The surface this nanobody covers on its target, a DUF2124 domain-containing protein from Methanobrevibacter, is a patch of loops bordered by strand and helix, mixing acidic and hydrophobic side chains. Every structure and outcome here is a computed view of the interface, not a laboratory measurement.

Target: MEDVSEFKGINGQLVSFKNEVEGADKITFIGSPGVCTPFAELLSYAVRNKENHFIPLLDIDDAHQFEFKPYGMVLKDEVSNPRDADVVVLLGGLTMPKYEVAFDDLNALIGDVLKEDGKIVGVCFMDMFAKAGWLDKVDFDSVIDASILGVVKK

Starting nanobody: QVQLVESGGGLVQPGGSLRLSCAASGFTISTFNMGWFRQDPGKEREFVAALDVVEDETAYADSVKGRFTISRDNAKNTLYLQMNNPKPEDTAVYYCARLGLLSPVTSAESAKYWGQGTQVTVSS

Predicted starting complex, target first:
């Protein structure tokens, strides 16, 4: 995959995400509970007018829909149907070695969730998909990768 | 076609040991919370032990802590319950379950898939 554009800051990441999912009505996020959930909340907030679902790890039967609240996005208590998504968003926390994600299982899940002609979008930090070797194993349409460089002032 | 098949139940003496197995098929257990529950006739299923894959931790009911050990073998796609020093009150049908990832692992209501159960009887 080649770099096609550059952004700065969280707002730049959100604008890039909005552009990558612009035509979608239904988005399903796949990620690690806890580690990925705050980023899914942030990304779904940016597109809160769309239908947003979250699948914890590879458990399609435990999907929940995001609901917009004045204080942000939250997962509803009831299980939802994440299938027929226009976009599947893979979050970088899935690459953690402790999960031992098998690519056959992951690609089968994506096939079950994603509409025909749907898009696969990756969102990660610090090149996590590339470092884990996922770029050659998953047919990403795009990957939004960010780095954070900051300072502590005293 | 998620399937969970328990085995290894039977009669055991107090103070002995017994090992239950749960062979999983139709999914890879490494990315799922898995647990053991048990049931007496006329009662609801009771939490025994669980593996939490997100926290990479085990959980046990207070009544079995220090005596039972939950484990798994990802290569065999199999969950285990080692029952040491069983007591007559441990007599029950034991069930393997695939648990939700966004609910407490102690909650039977979050489980969507159950095995058929295996009877464990601790003689007194």
């Amino acid at each position: 995959m080649e770099d096609v554009s550059e952004f700065k800051g969280i707002n730049g990441q959100l604008v890039s995400f909005k552009n990558e999912v612009e035509g979608a009505d239904k988005i399903t996020f796949i990620g690690s509970p806890g580690v990925c959930t705050p980023f899914a909340e942030l990304l779904s907030y940016a597109v809160r007018n769309k239908e947003n679902h979250f699948i914890p790890l590879l458990d399609i039967d435990d999907a929940h829909q995001f609901e917009f609240k004045p204080y942000g996005m939250v997962l509803k208590d009831e299980v939802s149907n994440p299938r027929d998504a226009d976009v599947v968003v893979l979050l970088g926390g899935l690459t953690m070695p402790k999960y031992e994600v098998a690519f056959d299982d992951l690609n089968a899940l994506i096939g079950d969730v994603l509409k025909e002609d749907g898009k696969i979008v990756g969102v990660c930090f610090m090149d996590m998909f590339a470092k884990a070797g996922w770029l050659d194993k998953v047919d990403f349409d795009s990957v939004i990768d960010a780095s954070i460089l900051g300072v502590v002032k005293k | 076609q998620v399937q969970l098949v328990e085995s290894g139940g039977g009669l055991v003496q107090p103070g002995g040991s017994l090992r239950l197995s749960c062979a999983a098929s139709g999914f890879t257990i490494s990315t799922f919370n898995m647990g053991w529950f048990r049931q007496d006739p006329g009662k609801e299923r009771e939490f025994v032990a669980a593996l939490d894959v997100v926290e990479d931790e085990t959980a046990y009911a207070d009544s079995v802590k220090g005596r039972f050990t939950i484990s798994r073998d990802n290569a065999k796609n199999t969950l285990y319950l080692q029952m040491n020093n069983p007591k007559p009150e441990d007599t029950a049908v034991y069930y393997c379950a695939r648990l939700g990832l966004l609910s407490p692992v102690t909650s039977a209501e979050s489980a969507k898939y159950w095995g058929q159960g295996t009877q464990v009887t601790v003689s007194s």

Numbering is sequential along each chain, with no antibody scheme. Mutations are always in the binder, and each variant is built on the best design so far, the incumbent.

We begin with F32→Y + A108→V. In CDR1, F32 rests on target L58 and D59, while A108 in CDR3 has no stable partner. Honestly, the prediction looks like a wash, so the starting design stays. Y32 keeps D59 and hydrogen-bonds to the target's L58 backbone, and V108 remains unengaged. Keeping an aromatic ring probably makes this tolerable.

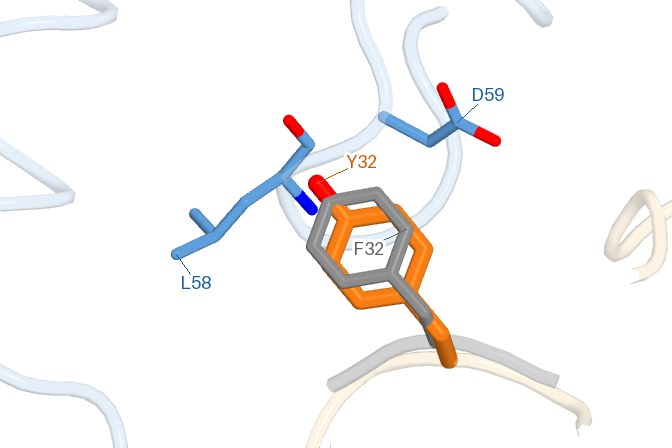
F32→Y beside target L58 and D59, with the old side chain gray, the new one orange and target residues blue. Each close-up shows one of several predicted models, with close polar atoms joined by dashes; only those that persist from model to model count as bonds in the text.

In T31→I + L101→T, CDR1's T31 lies against target L57 and Y99, and CDR3's L101 against target P56 and L57, with a backbone hydrogen bond to D62. Predicted affinity seems higher, and this becomes the incumbent. I31 also reaches target L58, while T101 adds side-chain and backbone hydrogen bonds to target D59. Either could outweigh binder S30 losing its bond to target Y99.

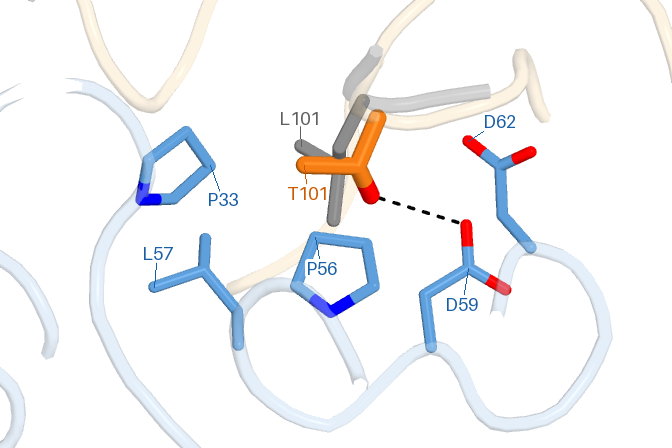
L101→T with target P56, L57, D59 and D62.

T28→R + I31→P replaces a CDR1 threonine hydrogen-bonded to target D105, and the isoleucine on target L57, L58 and Y99. Modelled binding improves, and both mutations carry forward. R28 meets target A102 and forms salt bridges with helical D104 and D105. P31 only grazes the surface and T101 loses its bonds to target D59, but binder S30 now bonds to the target's Y99 and E100 backbone, and framework N74 to E100. Charge pairing or a stiffer loop could be responsible.

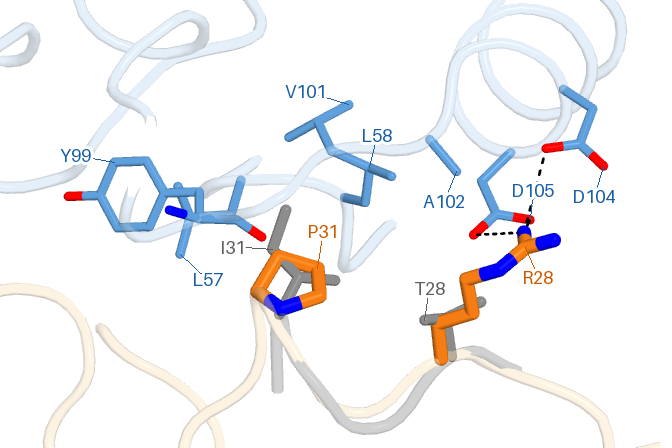
I31→P and T28→R with target L57, L58, Y99, D104 and D105.

L102→E changes the CDR3 leucine nestled among target P33, P56 and H64. Predicted binding is severely impaired. E102 hydrogen-bonds to target H64 but sits near the like-charged D62, and binder R98 loses its salt bridge to target D61. Lost hydrophobic contact and repulsion probably add up.

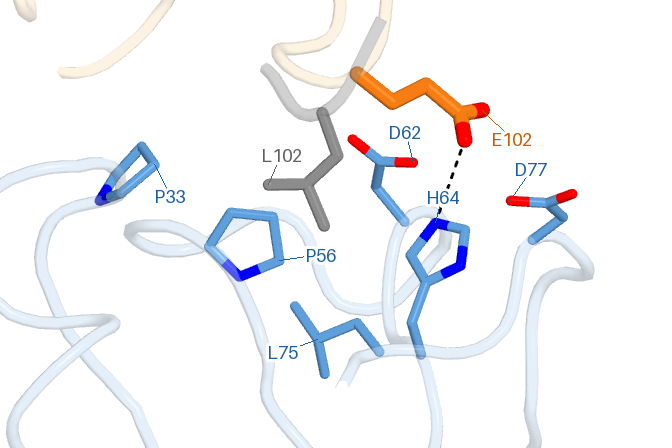
L102→E among target P33, P56, D62 and H64.

S30→D + L102→S alters that leucine along with the serine bonded to the target's Y99 and E100 backbone. Relative to the incumbent, this is predicted to be a far poorer binder. No reliable pose emerges, so I can only suggest that serine is too small and polar at 102, or that aspartate is unwelcome near target E100.

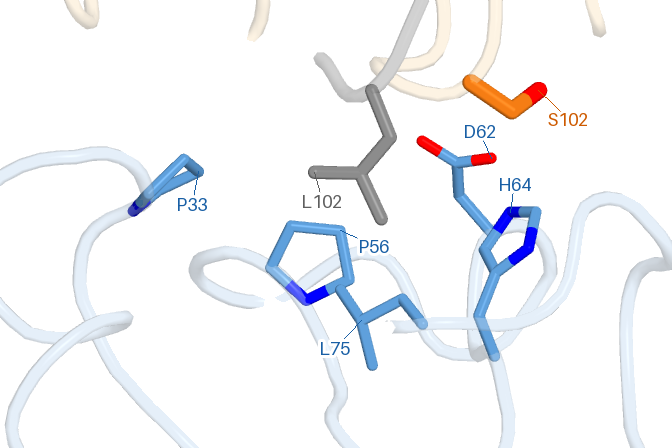
L102→S laid onto the earlier design's pose, near target P33, P56 and H64.

In V53→P + Y113→L, CDR2's V53 leans on target Y99, and CDR3's Y113 hydrogen-bonds to target D61. Here the mutations sharply lower computed affinity, and the placement is uncertain. Proline may distort CDR2, and leucine cannot supply the tyrosine's hydrogen bond, but the effects are not separable.

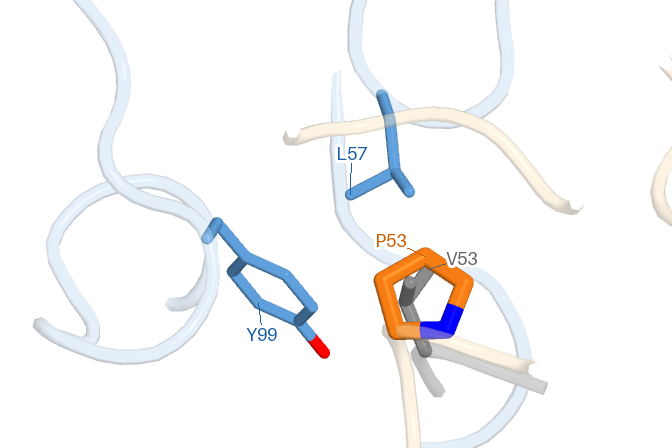
V53→P near target L57 and Y99.

S30→G + L102→P again takes the serine from the target's Y99 and E100 backbone and the leucine from target P33, P56 and H64. Honestly, the model shows a big step backward. G30 merely brushes target Y99, and P102 keeps both target prolines but misses H64. Both side chains are probably too short for their former jobs.

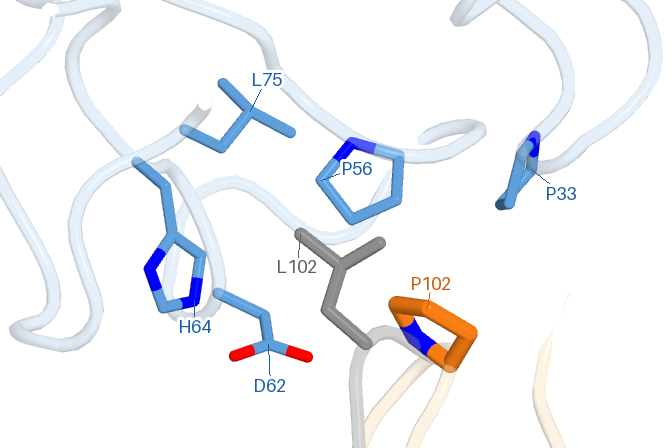
P102 from L102→P, with target P33, P56 and H64.

R28→V + S30→Y + P31→M rewrites CDR1, replacing the arginine paired with target D104 and D105, the backbone-binding serine, and the proline grazing target L57 and Y99. Predicted affinity seems much lower. With no trustworthy pose, crowding by tyrosine and methionine is only a guess.

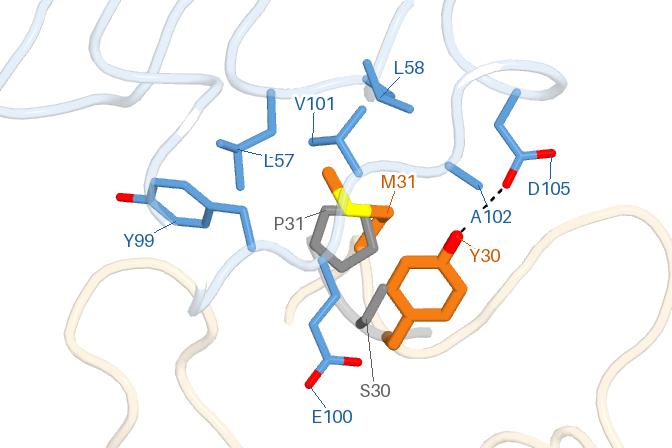
S30→Y and P31→M near target L57, Y99 and E100.

P31→T + F32→A + V54→Y changes that proline, the ring on target L58 and D59, and a CDR2 valine that touches target P33 and bonds through its backbone to target K98. Modelled binding weakens greatly, and the binder finds no convincing position. Alanine may leave a gap, or tyrosine may be too bulky.

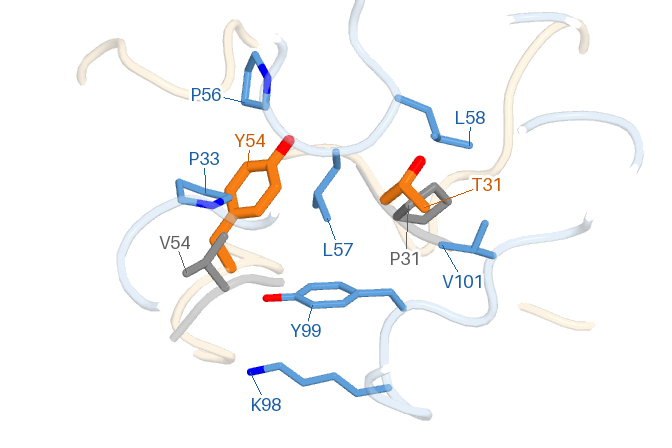
V54→Y and P31→T near target P33, L57, K98 and Y99.

R28→T + T101→L replaces the arginine on target A102, D104 and D105, and the threonine now against target P33 and P56. Predicted binding is roughly preserved, and the incumbent stays. T28 hydrogen-bonds to target D105, and L101 covers target P56 and L57. This variant is simply the starting sequence with P31, which suggests that the proline carries much of the gain so far, perhaps by shaping CDR1.

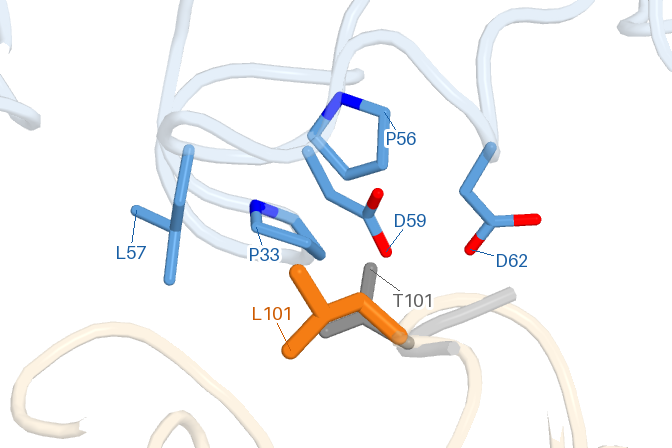
T101→L with target P33, P56, L57 and D62.

P31→T + L102→V + Y113→I alters the lightly touching proline, the leucine on target P33, P56 and H64, and the tyrosine bonded to target D61. The result is expected to bind far more poorly than the incumbent. T31 settles on target L57 and Y99, but V102 loses both target prolines and I113 has no lasting contact. Any of these changes could contribute.

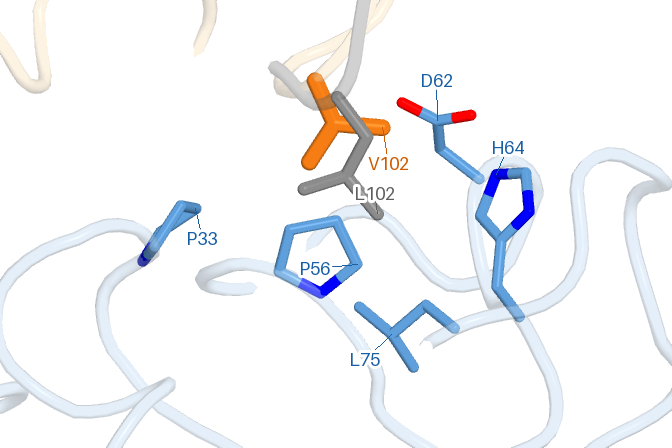
L102→V among target P33, P56 and H64.

In E55→R + A111→V + K112→R, neither CDR2's E55 nor CDR3's A111 has a stable partner, while K112 forms a salt bridge with target D62. Together the mutations raise predicted affinity, giving a new incumbent. R112 keeps the bridge, R55 and V111 stay unengaged, and T101 regains its hydrogen bonds to target D59. The mutated residues' contacts explain little, though a more positive binder may suit this acidic surface.

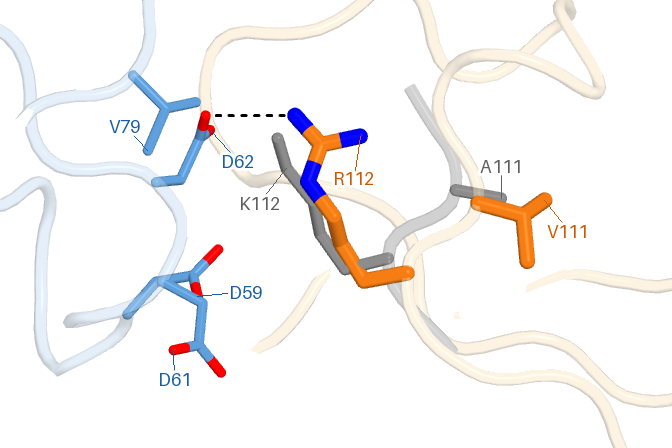
K112→R and A111→V near target D59, D61 and D62.

G100→N changes a CDR3 glycine that skims target D59 and D62. Honestly, this looks like an improvement in the model, and it carries forward. N100 sits against target D62 and R112 against D61, although the R98 bridge to target D61 and the R112 bridge to target D62 disappear. Asparagine may fill space and steady the loop, but the contacts alone do not make the gain obvious.

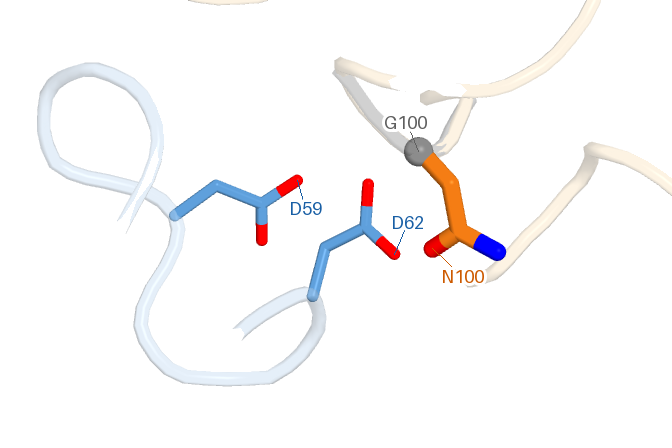
G100→N beside target D59 and D62.

F32→S removes the ring lying on target L58 and D59. Computed affinity seems far below the incumbent's. S32 holds no contact, and binder S30, V54 and N74 lose interactions with target E100 or K98. The ring probably helps seat the neighbouring loops as well.

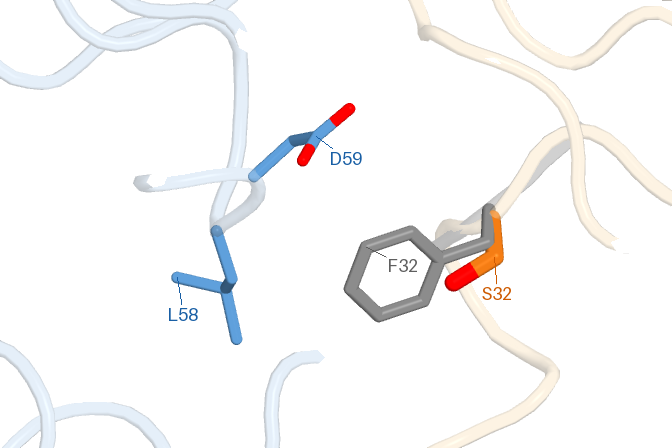
F32→S beside target L58 and D59.

S30→N + L102→Y replaces the serine bonded to target Y99 and E100 and the leucine on target P33, P56 and H64. Predicted binding weakens. N30 bonds to the target's K98 and Y99 backbone, and Y102 extends to target F54, D62 and L75. However, binder V54 loses its bond to target K98, and R98 its bridge to target D59. The larger residues may shift the fit.

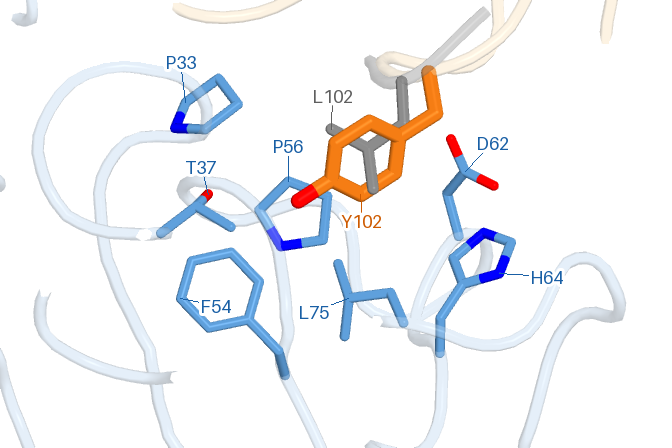
L102→Y with target P33, F54, P56, H64 and L75.

F32→L + L99→F changes the ring on target L58 and D59, and a CDR3 leucine at the fringe of D59. Modelled binding is badly impaired. L32 keeps only target D59, F99 makes no firmer contact, and binder S30 loses its bond to target Y99. Leucine may be a poor substitute for a flat ring, though F99 could share the blame.

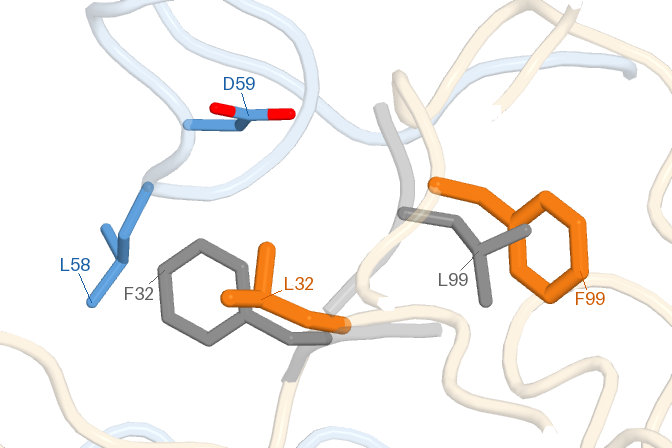
F32→L and L99→F near target L58 and D59.

V54→T + L102→Y alters the valine at target P33 and K98, and the leucine on target P33, P56 and H64. Against the incumbent, this is a poorer binder by prediction. T54 keeps valine's contacts, while Y102 adds target F54 and D62. Both Y102 variants fall behind despite wider contact, which points to the tyrosine without isolating it.

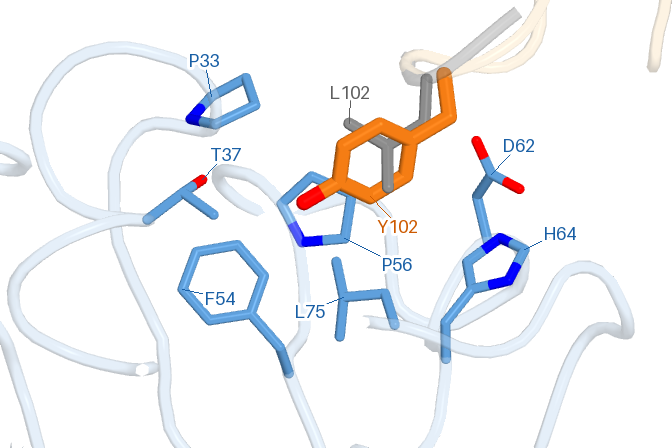
L102→Y with target P33, F54, P56, D62 and H64.

The best design overall is therefore the G100→N variant, which differs from the start by T28→R + T31→P + E55→R + G100→N + L101→T + A111→V + K112→R. It is predicted to bind far better than the starting nanobody, with a confidently modelled interface.

Final nanobody: QVQLVESGGGLVQPGGSLRLSCAASGFRISPFNMGWFRQDPGKEREFVAALDVVRDETAYADSVKGRFTISRDNAKNTLYLQMNNPKPEDTAVYYCARLNTLSPVTSAESVRYWGQGTQVTVSS

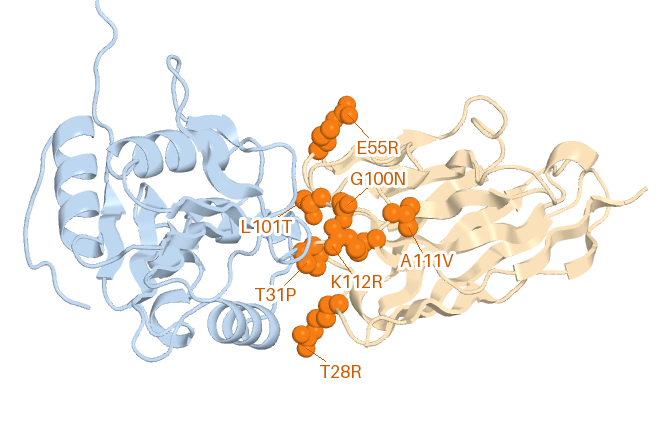
The final complex, with the target pale blue, the binder pale orange and side chains that differ from the start as orange spheres.

For this target, the predictions favor leucine at binder position 102, against target P33, P56 and H64, and an aromatic ring at 32, over target L58 and D59. In CDR1 they favor proline at 31 and, less certainly, serine at 30 for bonding to the target backbone. Around the target's acidic D59, D61 and D62 loop, they favor asparagine over glycine at 100, with R98, T101, R112 and Y113 supplying polar contacts. Binder V53 and V54 cover target Y99 and P33, though neither is tested alone. Positions 28 and 101 seem more forgiving, since arginine with threonine and threonine with leucine fare alike. The changes to avoid are an acid at 102, shrinking 32 or 102, and probably enlarging 102 merely to touch more surface.